Refining a nanobody against serine O-acetyltransferase

An isoleucine on a strand near the target's C-terminus offers a greasy patch just ahead of a polar serine, aspartate and lysine. The target is a Bacillota serine O-acetyltransferase, possibly just one domain of it, and the binder is a nanobody. All structures and binding effects here are predicted by computer, with none measured in a lab.

Target sequence: MSIKTGIFIPINTFGKGLALPHYGTIIVNGSARFGDYCVIQAGVNVSANVHGGNYVYLAPGAKINENLTIADHVIVGSNCVVTHSVEHEGCTLAGVPAKKISDKGFYR

Starting nanobody: QVQLQESGGGLVQAGGSLRLSCVASGRSISDDLVVWFRQAPGKERKFVAAILDGRTAYAESVKGRFTISRDNAKNTVHLQMNSLKPEDTAVYYCHSLDVYRGEQYWGKGTQVTVSS

Co-folded model of the target and the binder:
Amino acid sequence: MSIKTGIFIPINTFGKGLALPHYGTIIVNGSARFGDYCVIQAGVNVSANVHGGNYVYLAPGAKINENLTIADHVIVGSNCVVTHSVEHEGCTLAGVPAKKISDKGFYR
Amino acid sequence: QVQLQESGGGLVQAGGSLRLSCVASGRSISDDLVVWFRQAPGKERKFVAAILDGRTAYAESVKGRFTISRDNAKNTVHLQMNSLKPEDTAVYYCHSLDVYRGEQYWGKGTQVTVSS
Repeated sequence: MSIKTGIFIPINTFGKGLALPHYGTIIVNGSARFGDYCVIQAGVNVSANVHGGNYVYLAPGAKINENLTIADHVIVGSNCVVTHSVEHEGCTLAGVPAKKISDKGFYR
Repeated sequence: QVQLQESGGGLVQAGGSLRLSCVASGRSISDDLVVWFRQAPGKERKFVAAILDGRTAYAESVKGRFTISRDNAKNTVHLQMNSLKPEDTAVYYCHSLDVYRGEQYWGKGTQVTVSS
């Protein structure tokens, strides 16, 4: 069985308080670095050299391309593909490629 | 139990119009990110349009032809599809994301077939 059928989140890629609300496949590259209190849903793929802030919500099926940053309190919408850095804090992204659709951010 | 039900699909000639509806039951989707996806046979589901907080986003291939809208009183999201092309032929799925409960919901889909 391939390790890709389960959860692969390497050590030190996320800070404290990471939540995984639902069972499912998650693949995170070992060079990714996110802050505290993030949420990762099933079907998420995070590529190399992604730097995310605190309180980032990765909705089901979200794909994060390599070599980019994501600001604090960003919601990456379902099946969204993030192809460029997200510099605005406290927003929701949707679509392929991802674009800001709302100033609604993720706060726990 | 939360359910999404799509309707309004069918067979239409190129250049025609259809209006899809997605009716939710079991909870309000007024605060959800709601997305229409479509899937042609043998292909992956592709993003079509999204709505949140009265703001919208569209795939480039449908911009100017499709309009997503929300009727919160009826717990319904619509997709108005104008100037339809054979390439728009697909099953159209409604998807709703409840961020704070960590839940997602999918409808069963409605077939749209555009004949030349």

Numbering is sequential along each chain, with no antibody scheme. Initially, the binder's CDR2 meets the target's Ile101 through Lys104, CDR3 reaches target Tyr57, Ile75 and Ser78, and framework phenylalanines rest on target Asn79 and Gly95. Each round modifies the reference, the best design so far, and replaced residues are always the binder's.

Round 1 is Leu33→His in CDR1, where leucine grazes target Gly77, Ser78, Thr92, Leu93, Ala94 and Ile101. The interaction with the target is predicted to suffer badly. No reliable binding pose emerges, perhaps because a rigid polar ring suits this partly hydrophobic spot poorly.

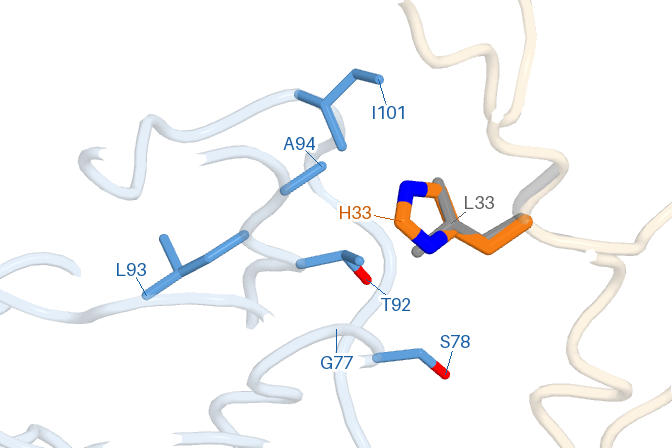
Leu33→His laid onto the earlier pose near target Ser78, Ala94 and Ile101, with the old side chain gray, the new one orange and target residues blue. Throughout, dashed lines are the polar contacts of just the one model drawn; only those that persist from model to model count as bonds in the text.

Round 2 tries Ile51→Phe in CDR2, at a residue that just brushes target Ile101. My guess from the modelling is that it weakens binding. Phenylalanine also only brushes Ile101, and binder Phe37 gains target Ser78, so the contacts don't explain the loss.

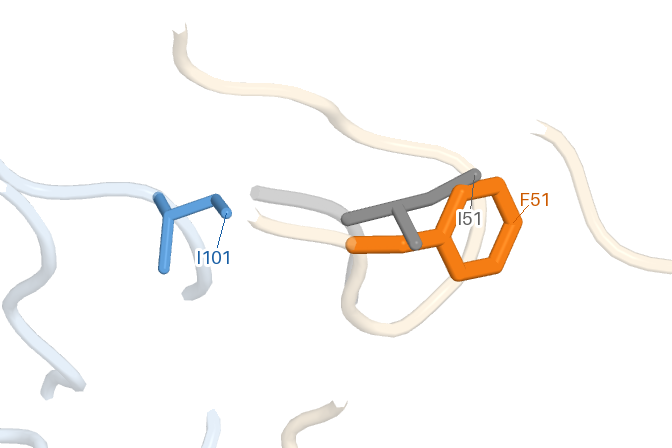
Ile51→Phe beside target Ile101.

Round 3 makes Gln104→Asp in CDR3, where glutamine rests against target Pro60. For this variant, predicted binding improves, and it becomes the reference. Aspartate lightly touches target Gln41, Tyr57 and Pro60, while binder His95 gains target Pro60 and binder Tyr100 gains target Lys104. The shorter side chain may let the loop settle closer.

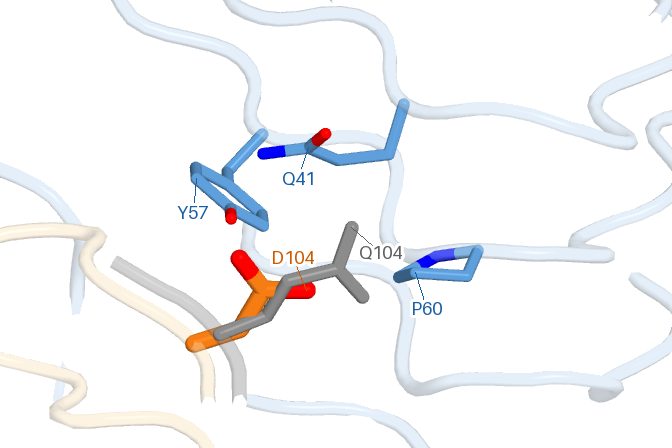
Gln104→Asp near target Gln41, Tyr57 and Pro60, with the old binder laid onto the new pose.

Round 4 combines Leu52→Tyr in CDR2 with Leu97→Val and Tyr100→Ser in CDR3. Leu52 lies against target Thr92, Ile101 and Ser102, Leu97 against target Tyr57, and Tyr100 against target Lys104. After these replacements, the binder is expected to lose much affinity relative to the reference. The pose becomes uncertain, and with several contact residues changed together, none can be singled out.

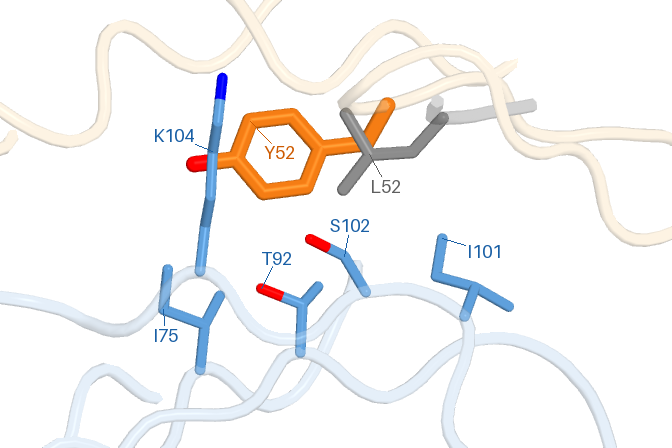
Leu52→Tyr with target Thr92, Ile101, Ser102 and Lys104.

Round 5 is Val99→Gln in CDR3, where valine contacts target Ile75 and Lys104. The modelled interaction suffers severely. Glutamine keeps both partners, but binder Tyr100 loses target Lys104. A long, flexible side chain may support the loop less well than a compact branched one.

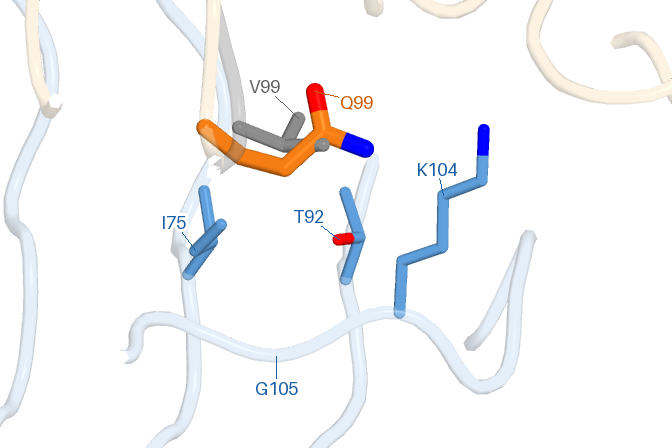
Val99→Gln near target Ile75 and Lys104.

Round 6 tests Leu97→Ile, at the leucine leaning on target Tyr57. My guess, going by the prediction, is that binding weakens sharply. Isoleucine still meets Tyr57, but binder His95 no longer rests on target Ser78. The two residues are the same size, so branching nearer the backbone may be what disturbs the fit.

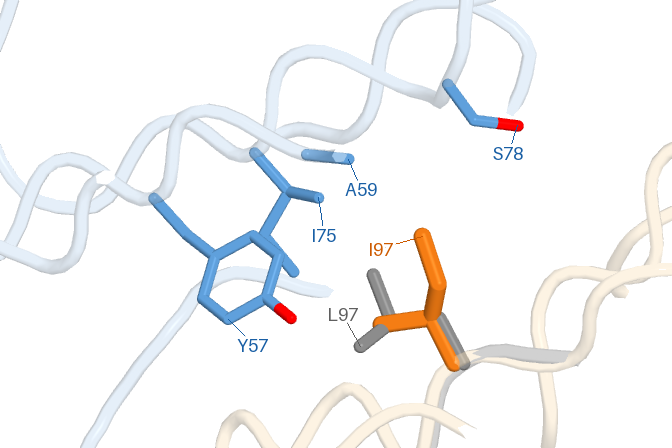
Leu97→Ile among target Tyr57, Ala59, Ile75 and Ser78.

Round 7 puts Leu97→Phe at that same contact with target Tyr57. For this variant, binding probably deteriorates greatly. The model finds no convincing placement, which suggests that leucine's shape matters here beyond its hydrophobicity.

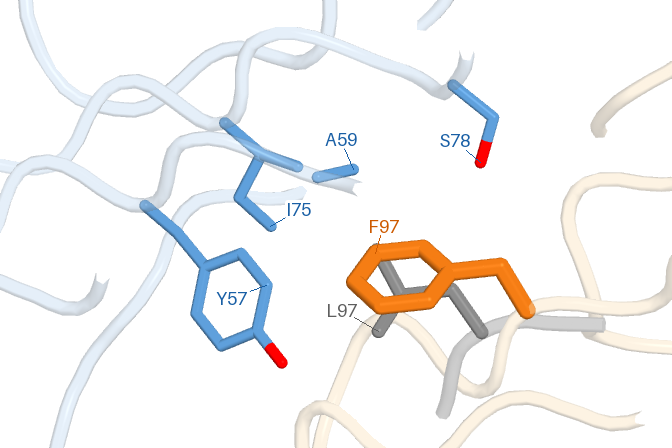
Leu97→Phe among target Tyr57, Ala59, Ile75 and Ser78.

Round 8 is Thr56→Asn, at a CDR2 position with no lasting target contact. Afterward, the binder is expected to roughly match the reference in affinity, and Thr56 stays. Asparagine finds no partner either. Binder Lys63 is no longer near the like-charged target Lys99, with no evident benefit.

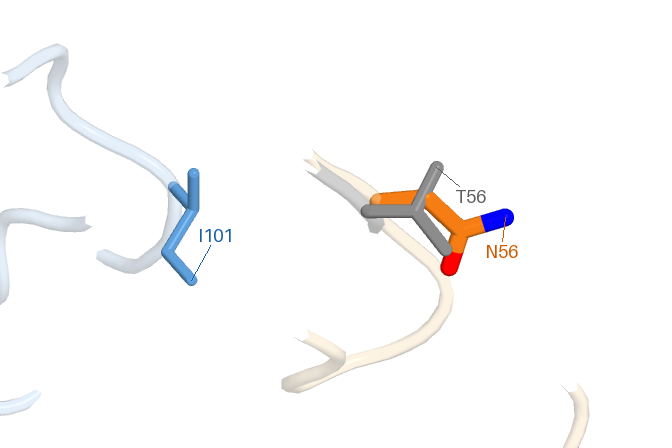
Thr56→Asn with target Ile101.

Round 9 combines Gly54→Glu in CDR2 with Val99→Ser and Asp104→Glu. Gly54 has no regular target partner, Val99 contacts target Ile75 and Lys104, and Asp104 skims target Gln41, Tyr57 and Pro60. The predicted interaction suffers heavily, and no dependable pose remains. Lost glycine flexibility, reduced packing or the longer acid could each contribute.

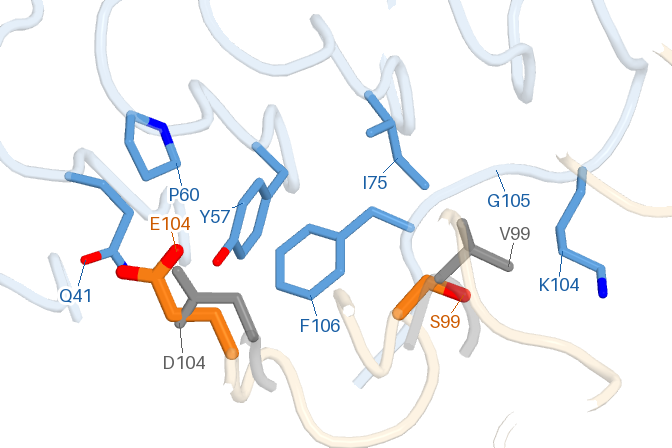
Val99→Ser and Asp104→Glu near target Gln41, Tyr57, Pro60, Ile75 and Lys104.

Round 10 tries Val35→Phe in CDR1, where valine only just reaches target Ser78. My guess is that it weakens the modelled binding. The ring presses against target Gly77 and Ser78, and binder Leu52, Leu97 and Thr99's predecessor Val99 pick up contacts. However, binder Phe47 loses target Asn79 and Val96, and binder Leu52 loses target Ile101. The large nonpolar ring may be pushing other parts of the interface apart.

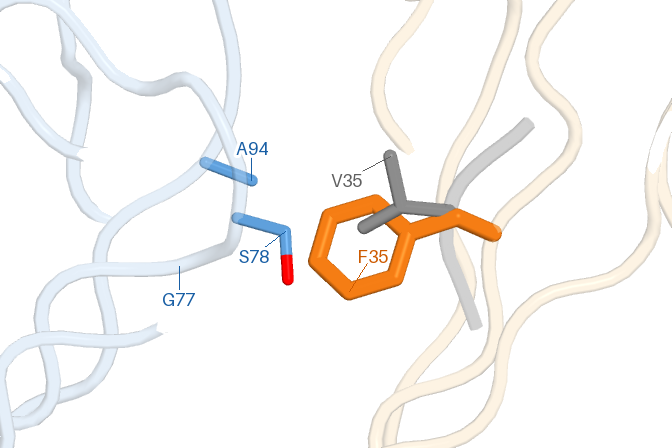
Val35→Phe beside target Gly77, Ser78 and Ala94.

Round 11 makes Val99→Thr, again at the valine touching target Ile75 and Lys104. For this variant, computed binding improves, so it becomes the reference, with Asp104 retained. Threonine keeps Ile75, while binder Tyr100 leaves target Lys104 to lie against target Arg108 and hydrogen-bond with it. Threonine preserves valine's branched shape, and its hydroxyl may suit the polar edge of this patch.

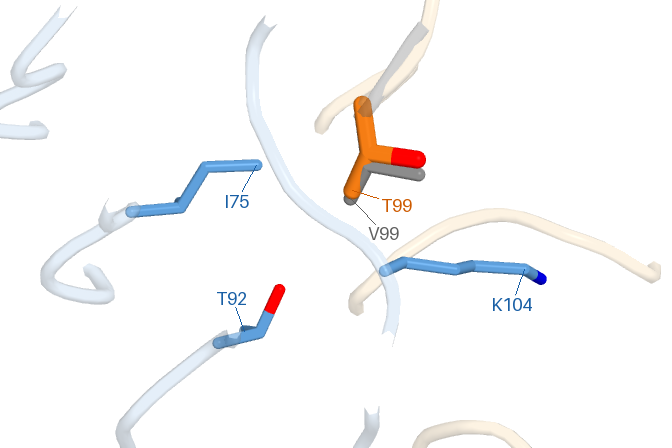
Val99→Thr near target Ile75, Thr92 and Lys104.

Round 12 is Gly102→Ala in CDR3, where the glycine backbone hydrogen-bonds to target Tyr57. After this replacement, the binder is predicted to show a large loss in affinity. Alanine contacts target Tyr57 and Phe106, but the hydrogen bond is gone. In this setting, the methyl group may shift the backbone away from its partner.

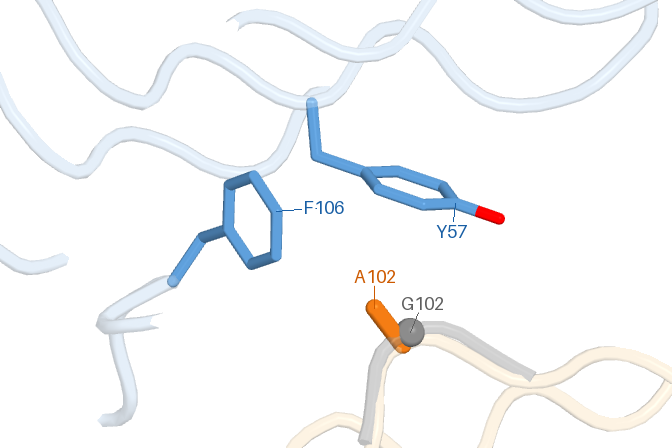
Gly102→Ala beside target Tyr57 and Phe106.

Round 13 repeats Leu97→Phe, now with Thr99 present and leucine still against target Tyr57. The predicted interaction again suffers greatly. As before, there is no trustworthy pose, so the ring seems a poor fit in either background.

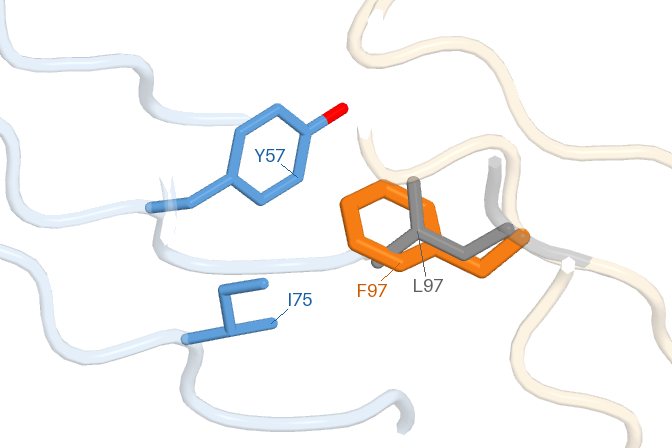
Leu97→Phe near target Tyr57 and Ile75.

Round 14 combines Ala50→Leu and Arg55→Tyr in CDR2 with Tyr100→His. Ala50 grazes target Ala94 and Ile101, Arg55 lies along target Ile101, and Tyr100 holds target Arg108. My guess from the model is that binding weakens drastically. The binder shifts, with Leu50 brushing target Ser78, Tyr55 on target Ala94 and Ile101, and His100 trading Arg108 for a faint touch on target Tyr107. The framework phenylalanines leave target Asn79, Gly95 and Val96 for other partners. Added CDR2 bulk could be responsible, but no replacement is tested alone.

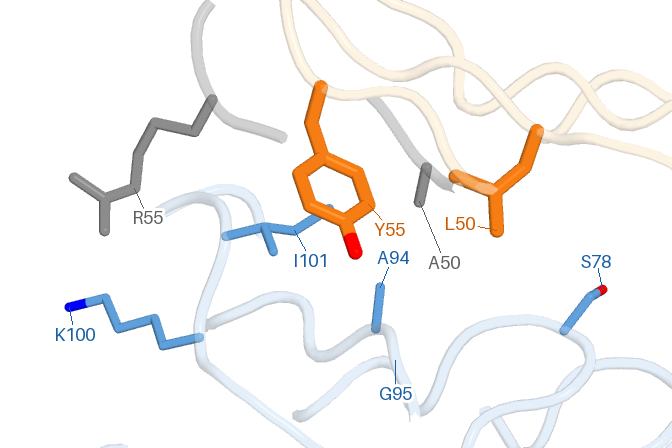
Arg55→Tyr and Ala50→Leu near target Ser78, Ala94 and Ile101.

Round 15 tests Asp53→Gly in CDR2. The aspartate hydrogen-bonds to target Ser102 and forms a salt bridge with target Lys104. For this variant, binding probably deteriorates a great deal. Glycine makes no sustained contact, and losing those polar links is the likely cause.

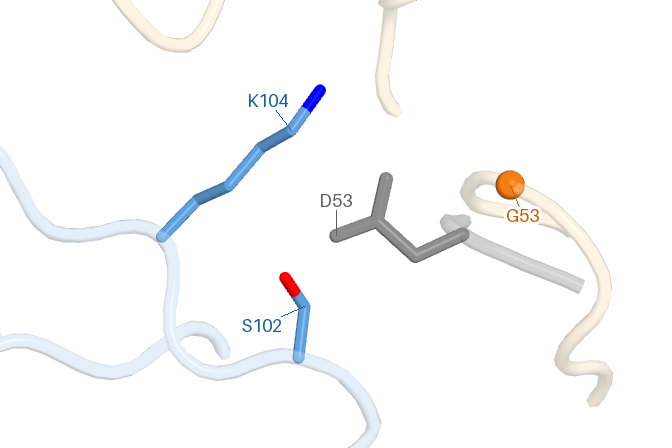
Asp53→Gly beside target Ser102 and Lys104.

Round 16 combines Val35→His, Ala57→Ile in CDR2, and Gly102→Ala. Val35 skims target Ser78, Ala57 skims target Ala94, Gly95 and Ile101, and Gly102 hydrogen-bonds to target Tyr57. After these replacements, the binder is expected to gain affinity over the reference, and all three are kept. His35 lightly touches target Ser78 and Ala94, while Ile57 nestles against target Ala94, Lys99 and Ile101. Ala102 rests on target Tyr57, its backbone now bonding to target Gln41.

Elsewhere, binder Leu33 settles onto target Ala94 and Ile101, and binder His95 hydrogen-bonds to target Ser78, though binder Phe47 and Asp53 lose some packing. Better coverage of the hydrophobic patch is a plausible reason, but no single replacement can take the credit. Ala102 fared badly alone, so it is either helped or outweighed by its companions.

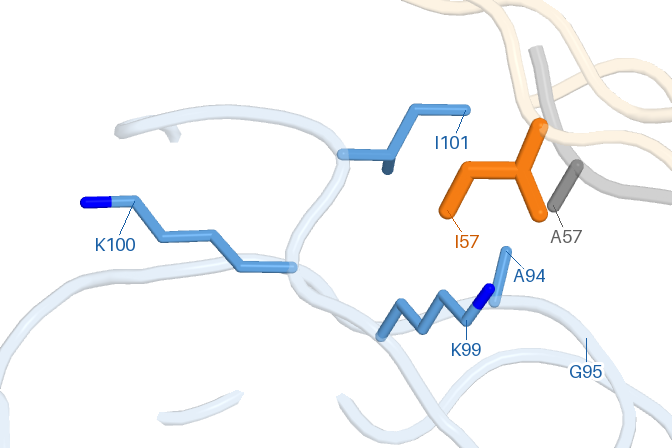
Ala57→Ile against target Ala94, Lys99 and Ile101.

This design is the best overall, carrying His35, Ile57, Thr99, Ala102 and Asp104. It is predicted to bind far better than the start, with a confidently modelled interface.

Final nanobody: QVQLQESGGGLVQAGGSLRLSCVASGRSISDDLVHWFRQAPGKERKFVAAILDGRTIYAESVKGRFTISRDNAKNTVHLQMNSLKPEDTAVYYCHSLDTYRAEDYWGKGTQVTVSS

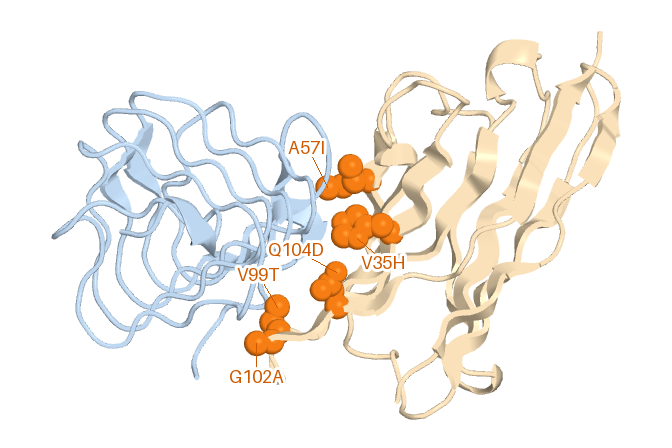
The final complex, with the target pale blue, the binder pale orange and side chains that differ from the start as orange spheres.

The predictions favor aliphatic cover around target Ala94 and Ile101, supplied by binder Leu33, Leu52 and Ile57. Next door they favor polar partners, with binder Asp53 bonding to target Ser102 and binder Arg55 pairing with target Asp103. In CDR3 they prefer leucine at 97, near target Tyr57 and Ala59, a small branched threonine at 99 against target Ile75, and a short aspartate at 104 by target Pro60. Binder His95 and the backbones of Tyr100 and Ala102 add hydrogen bonds to target Ser78, Arg108 and Gln41 respectively, while binder Phe37 and Phe47 rest on target Asn79 and Gly95.

They argue against histidine at binder position 33, phenylalanine at 35, 51 or 97, isoleucine at 97, glutamine at 99, removing the Asp53 side chain, and introducing Ala102 on its own.